# A nanobody against the helical face of an MPN domain

A phenylalanine, set among charged and polar side chains on a helix, marks the site considered here. The target is an MPN domain-containing protein from a Rhodospirillaceae bacterium, and the binder is a 115-residue nanobody. All structures and outcomes below come from computation and have not been checked by experiment.

Target sequence: MILLRDNAMQKIVEDAERSYPNEACGLLLGERRGPDVHVASVHVSGNLSRTPRTHFEVDPQLRFDLERMAREKSLEVVAVYHSHPNGMAKPSEVDLSKAWEPGLVWIIAALKSGRVTDQRAYRIAIPKIEFMEINIQTKSD

Starting nanobody: QVQLVESGGGLVQAGGSLRLSCAASGFTGPGMITYWYRQAPGKEREWVAAILFANGRTEYADSVKGRFTISRDNAKNTVYLQMNSLKPEDTAVYYCYVLQGGHYWGQGTQVTVSA

Here is the predicted structure of the unmutated complex.
Amino acid sequence: MILLRDNAMQKIVEDAERSYPNEACGLLLGERRGPDVHVASVHVSGNLSRTPRTHFEVDPQLRFDLERMAREKSLEVVAVYHSHPNGMAKPSEVDLSKAWEPGLVWIIAALKSGRVTDQRAYRIAIPKIEFMEINIQTKSD
Amino acid sequence: QVQLVESGGGLVQAGGSLRLSCAASGFTGPGMITYWYRQAPGKEREWVAAILFANGRTEYADSVKGRFTISRDNAKNTVYLQMNSLKPEDTAVYYCYVLQGGHYWGQGTQVTVSA
Repeated sequence: MILLRDNAMQKIVEDAERSYPNEACGLLLGERRGPDVHVASVHVSGNLSRTPRTHFEVDPQLRFDLERMAREKSLEVVAVYHSHPNGMAKPSEVDLSKAWEPGLVWIIAALKSGRVTDQRAYRIAIPKIEFMEINIQTKSD
Repeated sequence: QVQLVESGGGLVQAGGSLRLSCAASGFTGPGMITYWYRQAPGKEREWVAAILFANGRTEYADSVKGRFTISRDNAKNTVYLQMNSLKPEDTAVYYCYVLQGGHYWGQGTQVTVSA
């Protein structure tokens, strides 16, 4: 599972809705505890894709800064999020082609008419690279 | 896949200089981050420097700041570590590490600084 505070999920939702009709994206810092991921913070990225309605590309400067922050705080980059303006919270074929980092959890927020209607999380199975759904748990701030 | 070849290690006297190279082959992209790590005998591997390939921004560990310079050559997909004012405490195996969608380590190059 992936565990995050309500305000962390709210940041993802707000970014997804603000970015519509483009895909939102960003990164999460946290800790790995066995099969589980505990989120410490959510970091919004600009979407640097040239085709942002159907693709996302996290700003490499953000990843660089977060790797420094992770070293300083004994945290890790544990998850990536993005949104699907088309209403489906399922990995696309494009998402599968980008699944190079098996240790990351993927959070996908789906929108209909500019509002988030579904949020799901996935891990990447190895050695066959495929997305497997995992539970999202939220807790009060 | 990314393959990494480190070179430039060797034996040098204290106060001397060396330049390490990390050549990446295969896949590269704008989000590539290259790190140098080092590991002295009996010690844990420690971070030394980082560079974001896309824009050339750099970061350094406090122990090497002002003495070491990390740089890149876009045309050769190569990152360098210029090590000046070397001290015996800098003696270690130096590892190139690349974050590019996945995590890739080189085999290491030995640097030995004699007193």

Numbering is sequential along each chain, not by an antibody scheme. The target's Phe64 lies in a helical stretch from Pro60 to Arg71, with Trp100 and Glu101 on a nearby loop. Each candidate alters the nanobody and is compared with the working design, the best one so far.

## The edges of the site

G101K leaves predicted binding essentially unchanged. In CDR3, Gly101 forms a backbone hydrogen bond with target Glu101, whereas lysine rests against target Trp100. Binder Arg57 also gains contact with target Phe64 and a salt bridge to Asp65. Gains and losses may cancel, and the change is not kept.

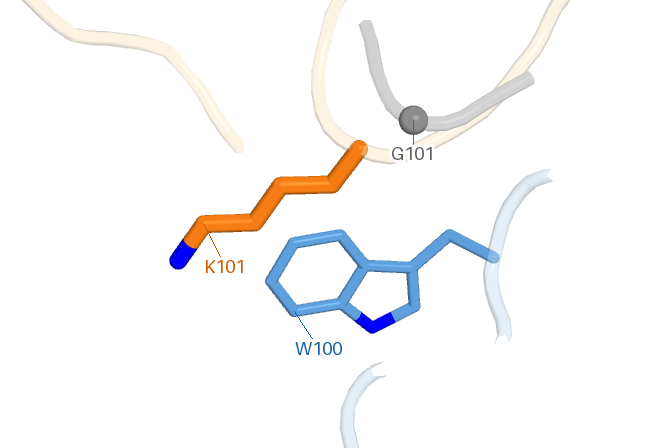
G101K beside target Trp100, with the old side chain in gray, the new one in orange and target residues in blue. Throughout, dashed lines are the polar contacts of just the one model drawn; the text goes by what most predictions agree on, which may be fewer bonds.

G31S is predicted to be tolerated, without benefit. Glycine and serine alike only graze target Pro60, suggesting that this CDR1 position is peripheral. Although binder Arg57 acquires a hydrogen bond to target Gln61, the starting sequence remains the working design.

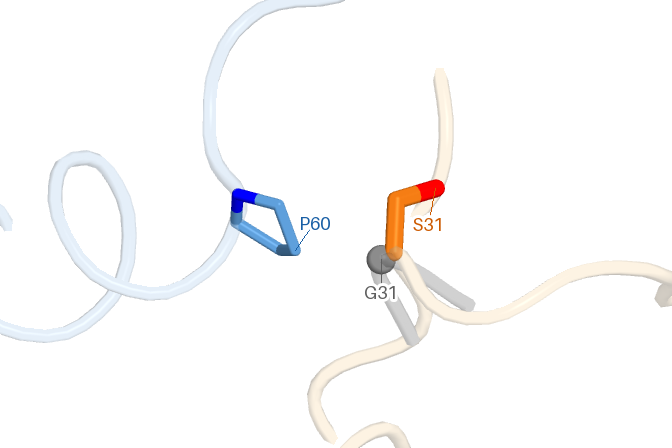
G31S beside target Pro60.

## The helical face

Y35R/E59R scores far below the working design, and the complex cannot be modelled reliably. In CDR2, Glu59 normally lies against target Phe64 and forms salt bridges with Arg68 and Arg71, while Tyr35 in CDR1 brushes target Glu67 and Arg71. Two new arginines facing this basic patch plausibly cause repulsion, though their effects cannot be separated. Both are discarded.

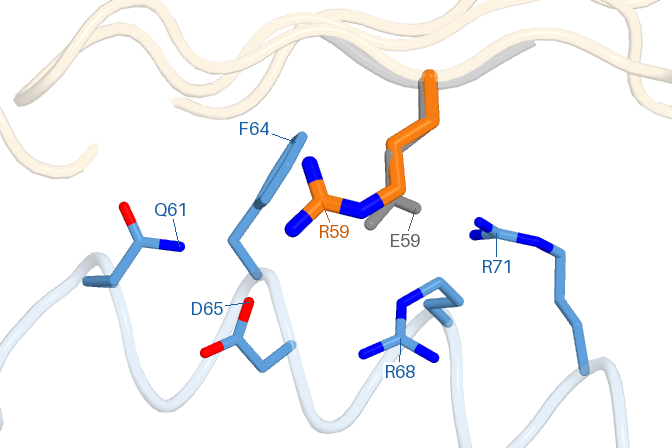
E59R overlaid on the earlier pose, with target Gln61, Phe64, Asp65, Arg68 and Arg71.

Y35E/L99D is predicted to impair binding severely and is dropped. Leu99 in CDR3 ordinarily packs against target Arg63 and Glu67. The candidate has no dependable pose, but it would remove this nonpolar surface and bring two carboxylates near Glu67, either of which could be costly.

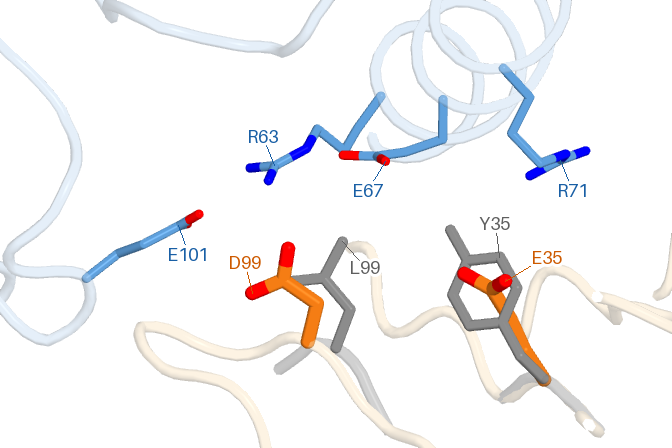
Y35E/L99D overlaid on the earlier pose, with target Arg63, Glu67, Arg71 and Glu101.

With L52Q, predicted binding is greatly reduced and no clear binding mode emerges. Leu52 in CDR2 touches target Pro60, Gln61 and Phe64 together. Glutamine is similar in size but polar, so this single change suggests that the patch needs a hydrophobic partner. Leucine stays.

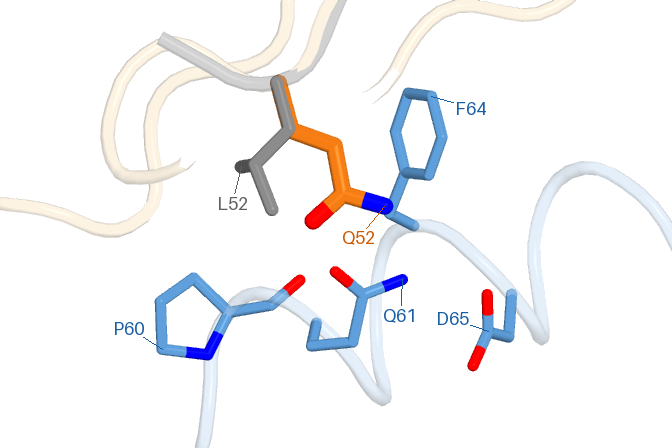
L52Q overlaid on the earlier pose, with target Pro60, Gln61, Phe64 and Asp65.

R57I is predicted to be very damaging, so arginine is retained. Arg57 in CDR2 lies against target Gln61 and, in other candidates, makes a hydrogen bond to it or a salt bridge to Asp65. Short, branched isoleucine can make neither, which may be why its placement on the target is uncertain.

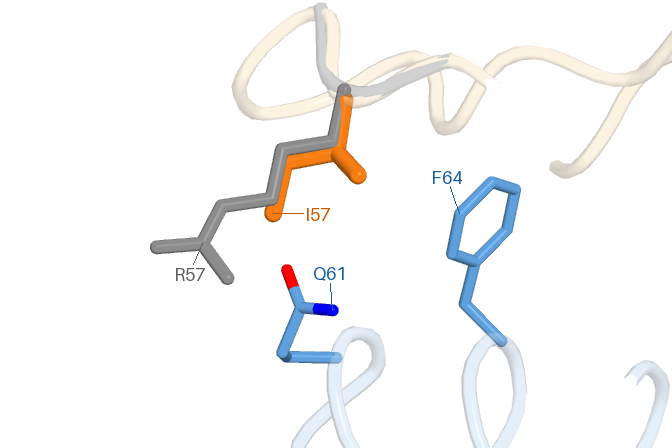
R57I overlaid on the earlier pose, with target Gln61 and Phe64.

## CDR3 and the target loop

H103K scores above the working design and replaces it. His103 packs against target Glu101 and hydrogen-bonds to it, while lysine only skims Glu101 and Arg63. Binder Arg57 gains the salt bridge to target Asp65, but that also appears with G101K to no advantage. The contacts therefore do not readily explain the gain.

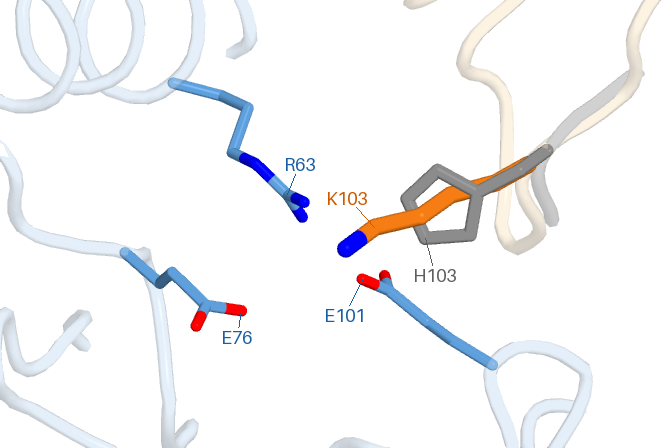
H103K with target Arg63, Glu76 and Glu101.

L99I/G101R is predicted to strengthen binding, and both changes are carried forward. Ile99 keeps leucine's packing on target Glu67 but loses that on Arg63. Arg101 exchanges glycine's backbone hydrogen bond for contact with target Trp100, whose aromatic ring can suit a flat, cationic guanidinium group. Lysine reaches the same ring without benefit, however, and neither change can be credited alone.

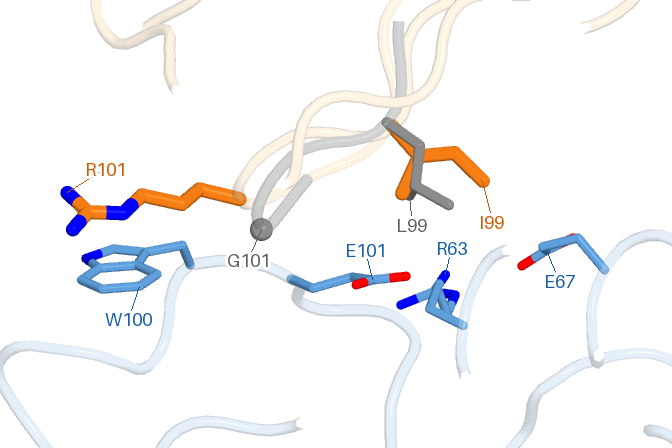
L99I/G101R with target Arg63, Glu67, Trp100 and Glu101.

I99V/R101I is predicted to weaken binding sharply and is set aside. Both side chains become shorter, so valine may fall short of target Glu67, and isoleucine may not replace arginine against Trp100. With the pose unresolved, these remain inferences.

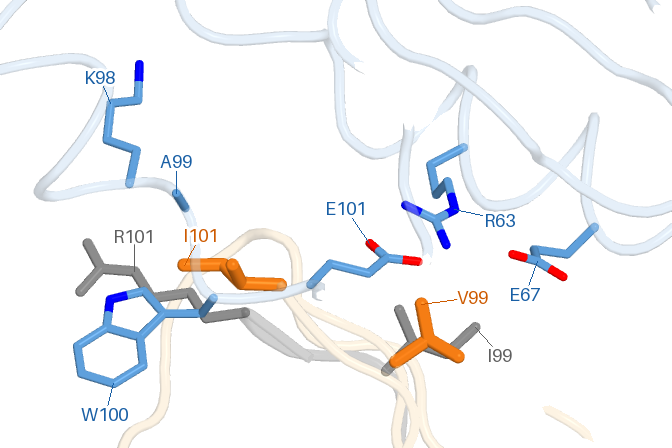
I99V/R101I with target Arg63, Glu67, Lys98, Ala99, Trp100 and Glu101.

## Around target Gln61 and Phe64

For I33V/N55G, predicted binding falls steeply, and no trustworthy complex is obtained. Ile33 in CDR1 covers target Arg63 and Phe64, and Asn55 in CDR2 hydrogen-bonds to Gln61. Valine trims the first contact and glycine removes the side chain behind the second, so either could be responsible. Neither is adopted.

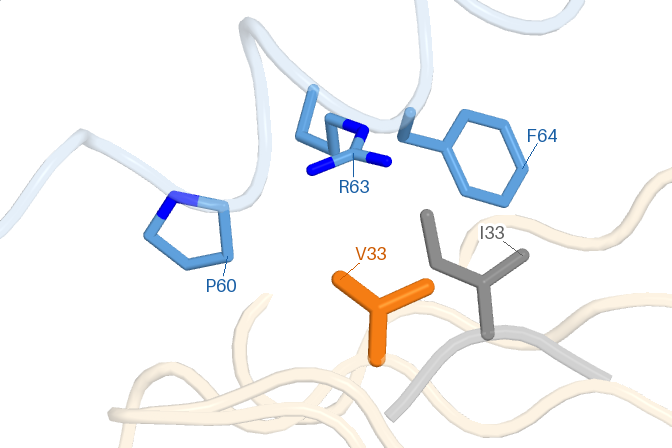
I33V with target Pro60, Arg63 and Phe64.

N55Q leaves predicted binding about the same. The longer amide packs against target Gln61 instead of hydrogen-bonding to it, and binder Arg57 loses its own contact with that residue. The hydrogen bond thus appears replaceable, but the working design keeps asparagine.

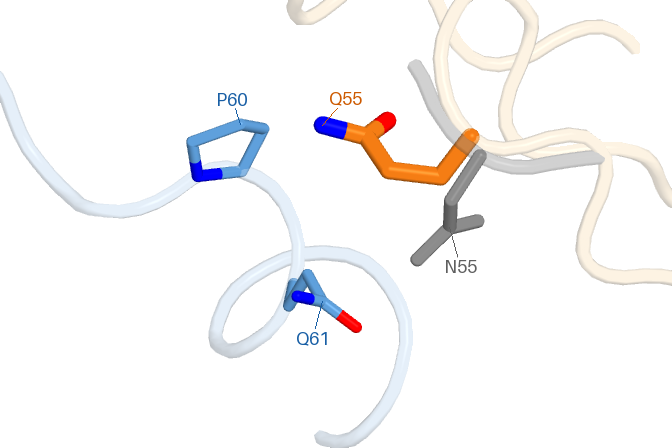
N55Q with target Pro60 and Gln61.

E59F/G102K scores far below the working design and is rejected. Phenylalanine cannot reproduce the salt bridges from Glu59 to target Arg68 and Arg71, and lysine adds bulk where Gly102 in CDR3 lightly touches target Trp100 and Glu101. The geometry is uncertain and the cause shared or unknown, but both candidates lacking Glu59 fare poorly.

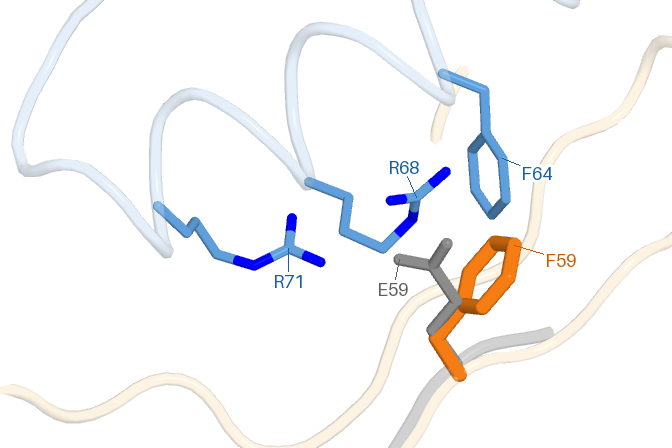
E59F overlaid on the earlier pose, with target Phe64, Arg68 and Arg71.

## The flanks of the helix

T58K/K103Y is predicted to impair binding greatly, and the working design stands. Thr58 in CDR2 just reaches target Phe64, whereas lysine makes no lasting contact. Tyr103 replaces a lysine lying near the like-charged target Arg63, and forms hydrogen bonds to Arg63 and Glu101. These seemingly favorable contacts do not account for the result, a reminder that added hydrogen bonds need not make a better design.

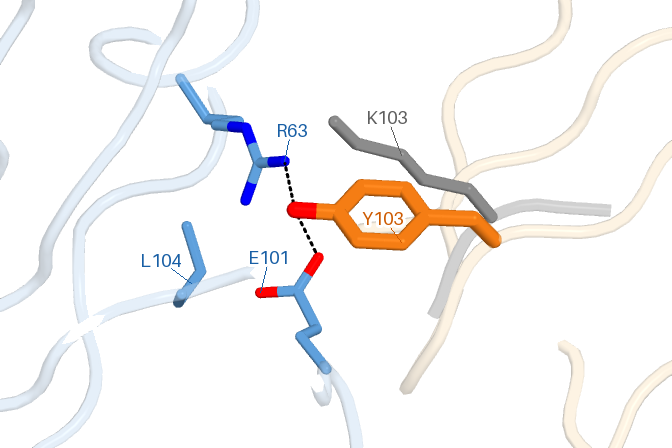
K103Y with target Arg63, Glu101 and Leu104.

Y35F is predicted to be advantageous and joins the working design. Tyrosine makes only glancing contact with target Glu67 and Arg71, while phenylalanine packs against Glu67. Removing the hydroxyl may let the ring settle on the glutamate's aliphatic stem without burying a polar group.

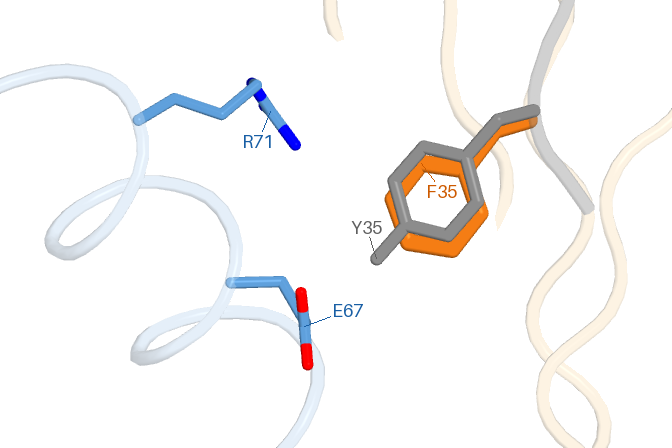
Y35F with target Glu67 and Arg71.

With N55W/R101K, predicted binding is much reduced, and the pair is not retained. No reliable pose is found. Tryptophan may crowd target Gln61, where asparagine and glutamine both fit, and lysine may engage target Trp100 less well than arginine. The earlier tolerance of Lys101 points toward the tryptophan, although that comparison is with glycine in a different background.

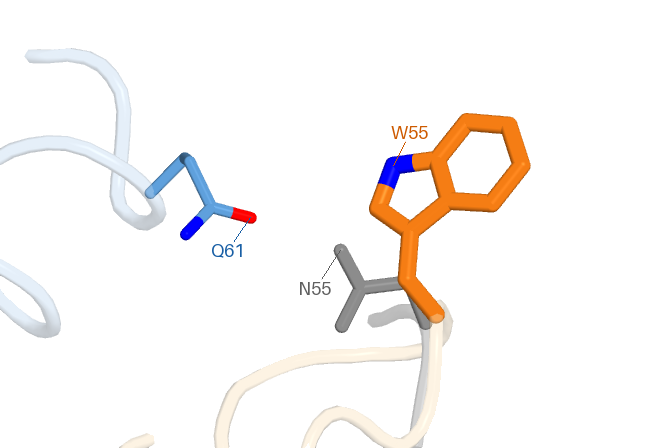
N55W overlaid on the earlier pose, with target Gln61.

## What the target favors

The best design carries Y35F/L99I/G101R/H103K. It scores far above the starting nanobody, and its interface is predicted with confidence.

Final nanobody: QVQLVESGGGLVQAGGSLRLSCAASGFTGPGMITFWYRQAPGKEREWVAAILFANGRTEYADSVKGRFTISRDNAKNTVYLQMNSLKPEDTAVYYCYVIQRGKYWGQGTQVTVSA

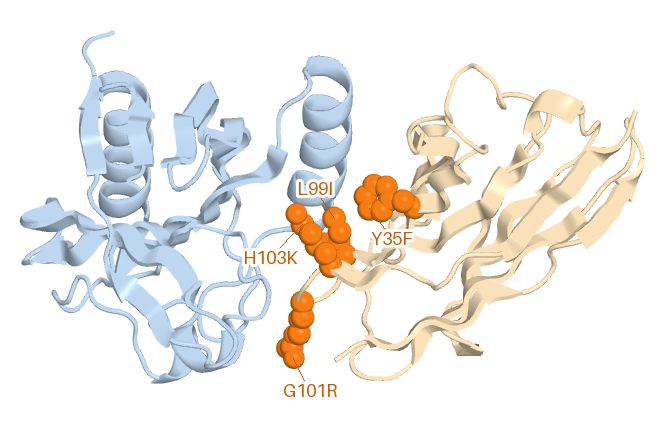
The final complex, with the target in pale blue, the binder in pale orange and side chains that differ from the start as orange spheres.

The predictions favor a hydrophobic cover for target Phe64, supplied by binder Ile33, Ala50 and Leu52. Nonpolar side chains also suit the stems of charged target residues: Phe35 meets Glu67, Ile99 meets both Glu67 and Arg63 in the final model, and framework Trp47 meets Arg71.

Around this core, the models favor binder Glu59 opposite target Arg68 and Arg71, Arg57 opposite Asp65, and an amide at position 55 beside Gln61. In CDR3 they favor Arg101 against target Trp100 and, for unclear reasons, lysine at 103.

The clearest things to avoid are a polar replacement for binder Leu52 and a short hydrophobic one for Arg57. Evidence from paired changes also argues, less firmly, against losing the acid at 59, placing charge at 35 or 99, shortening the side chains at 33 or 99, and putting either glycine or a bulky ring at 55.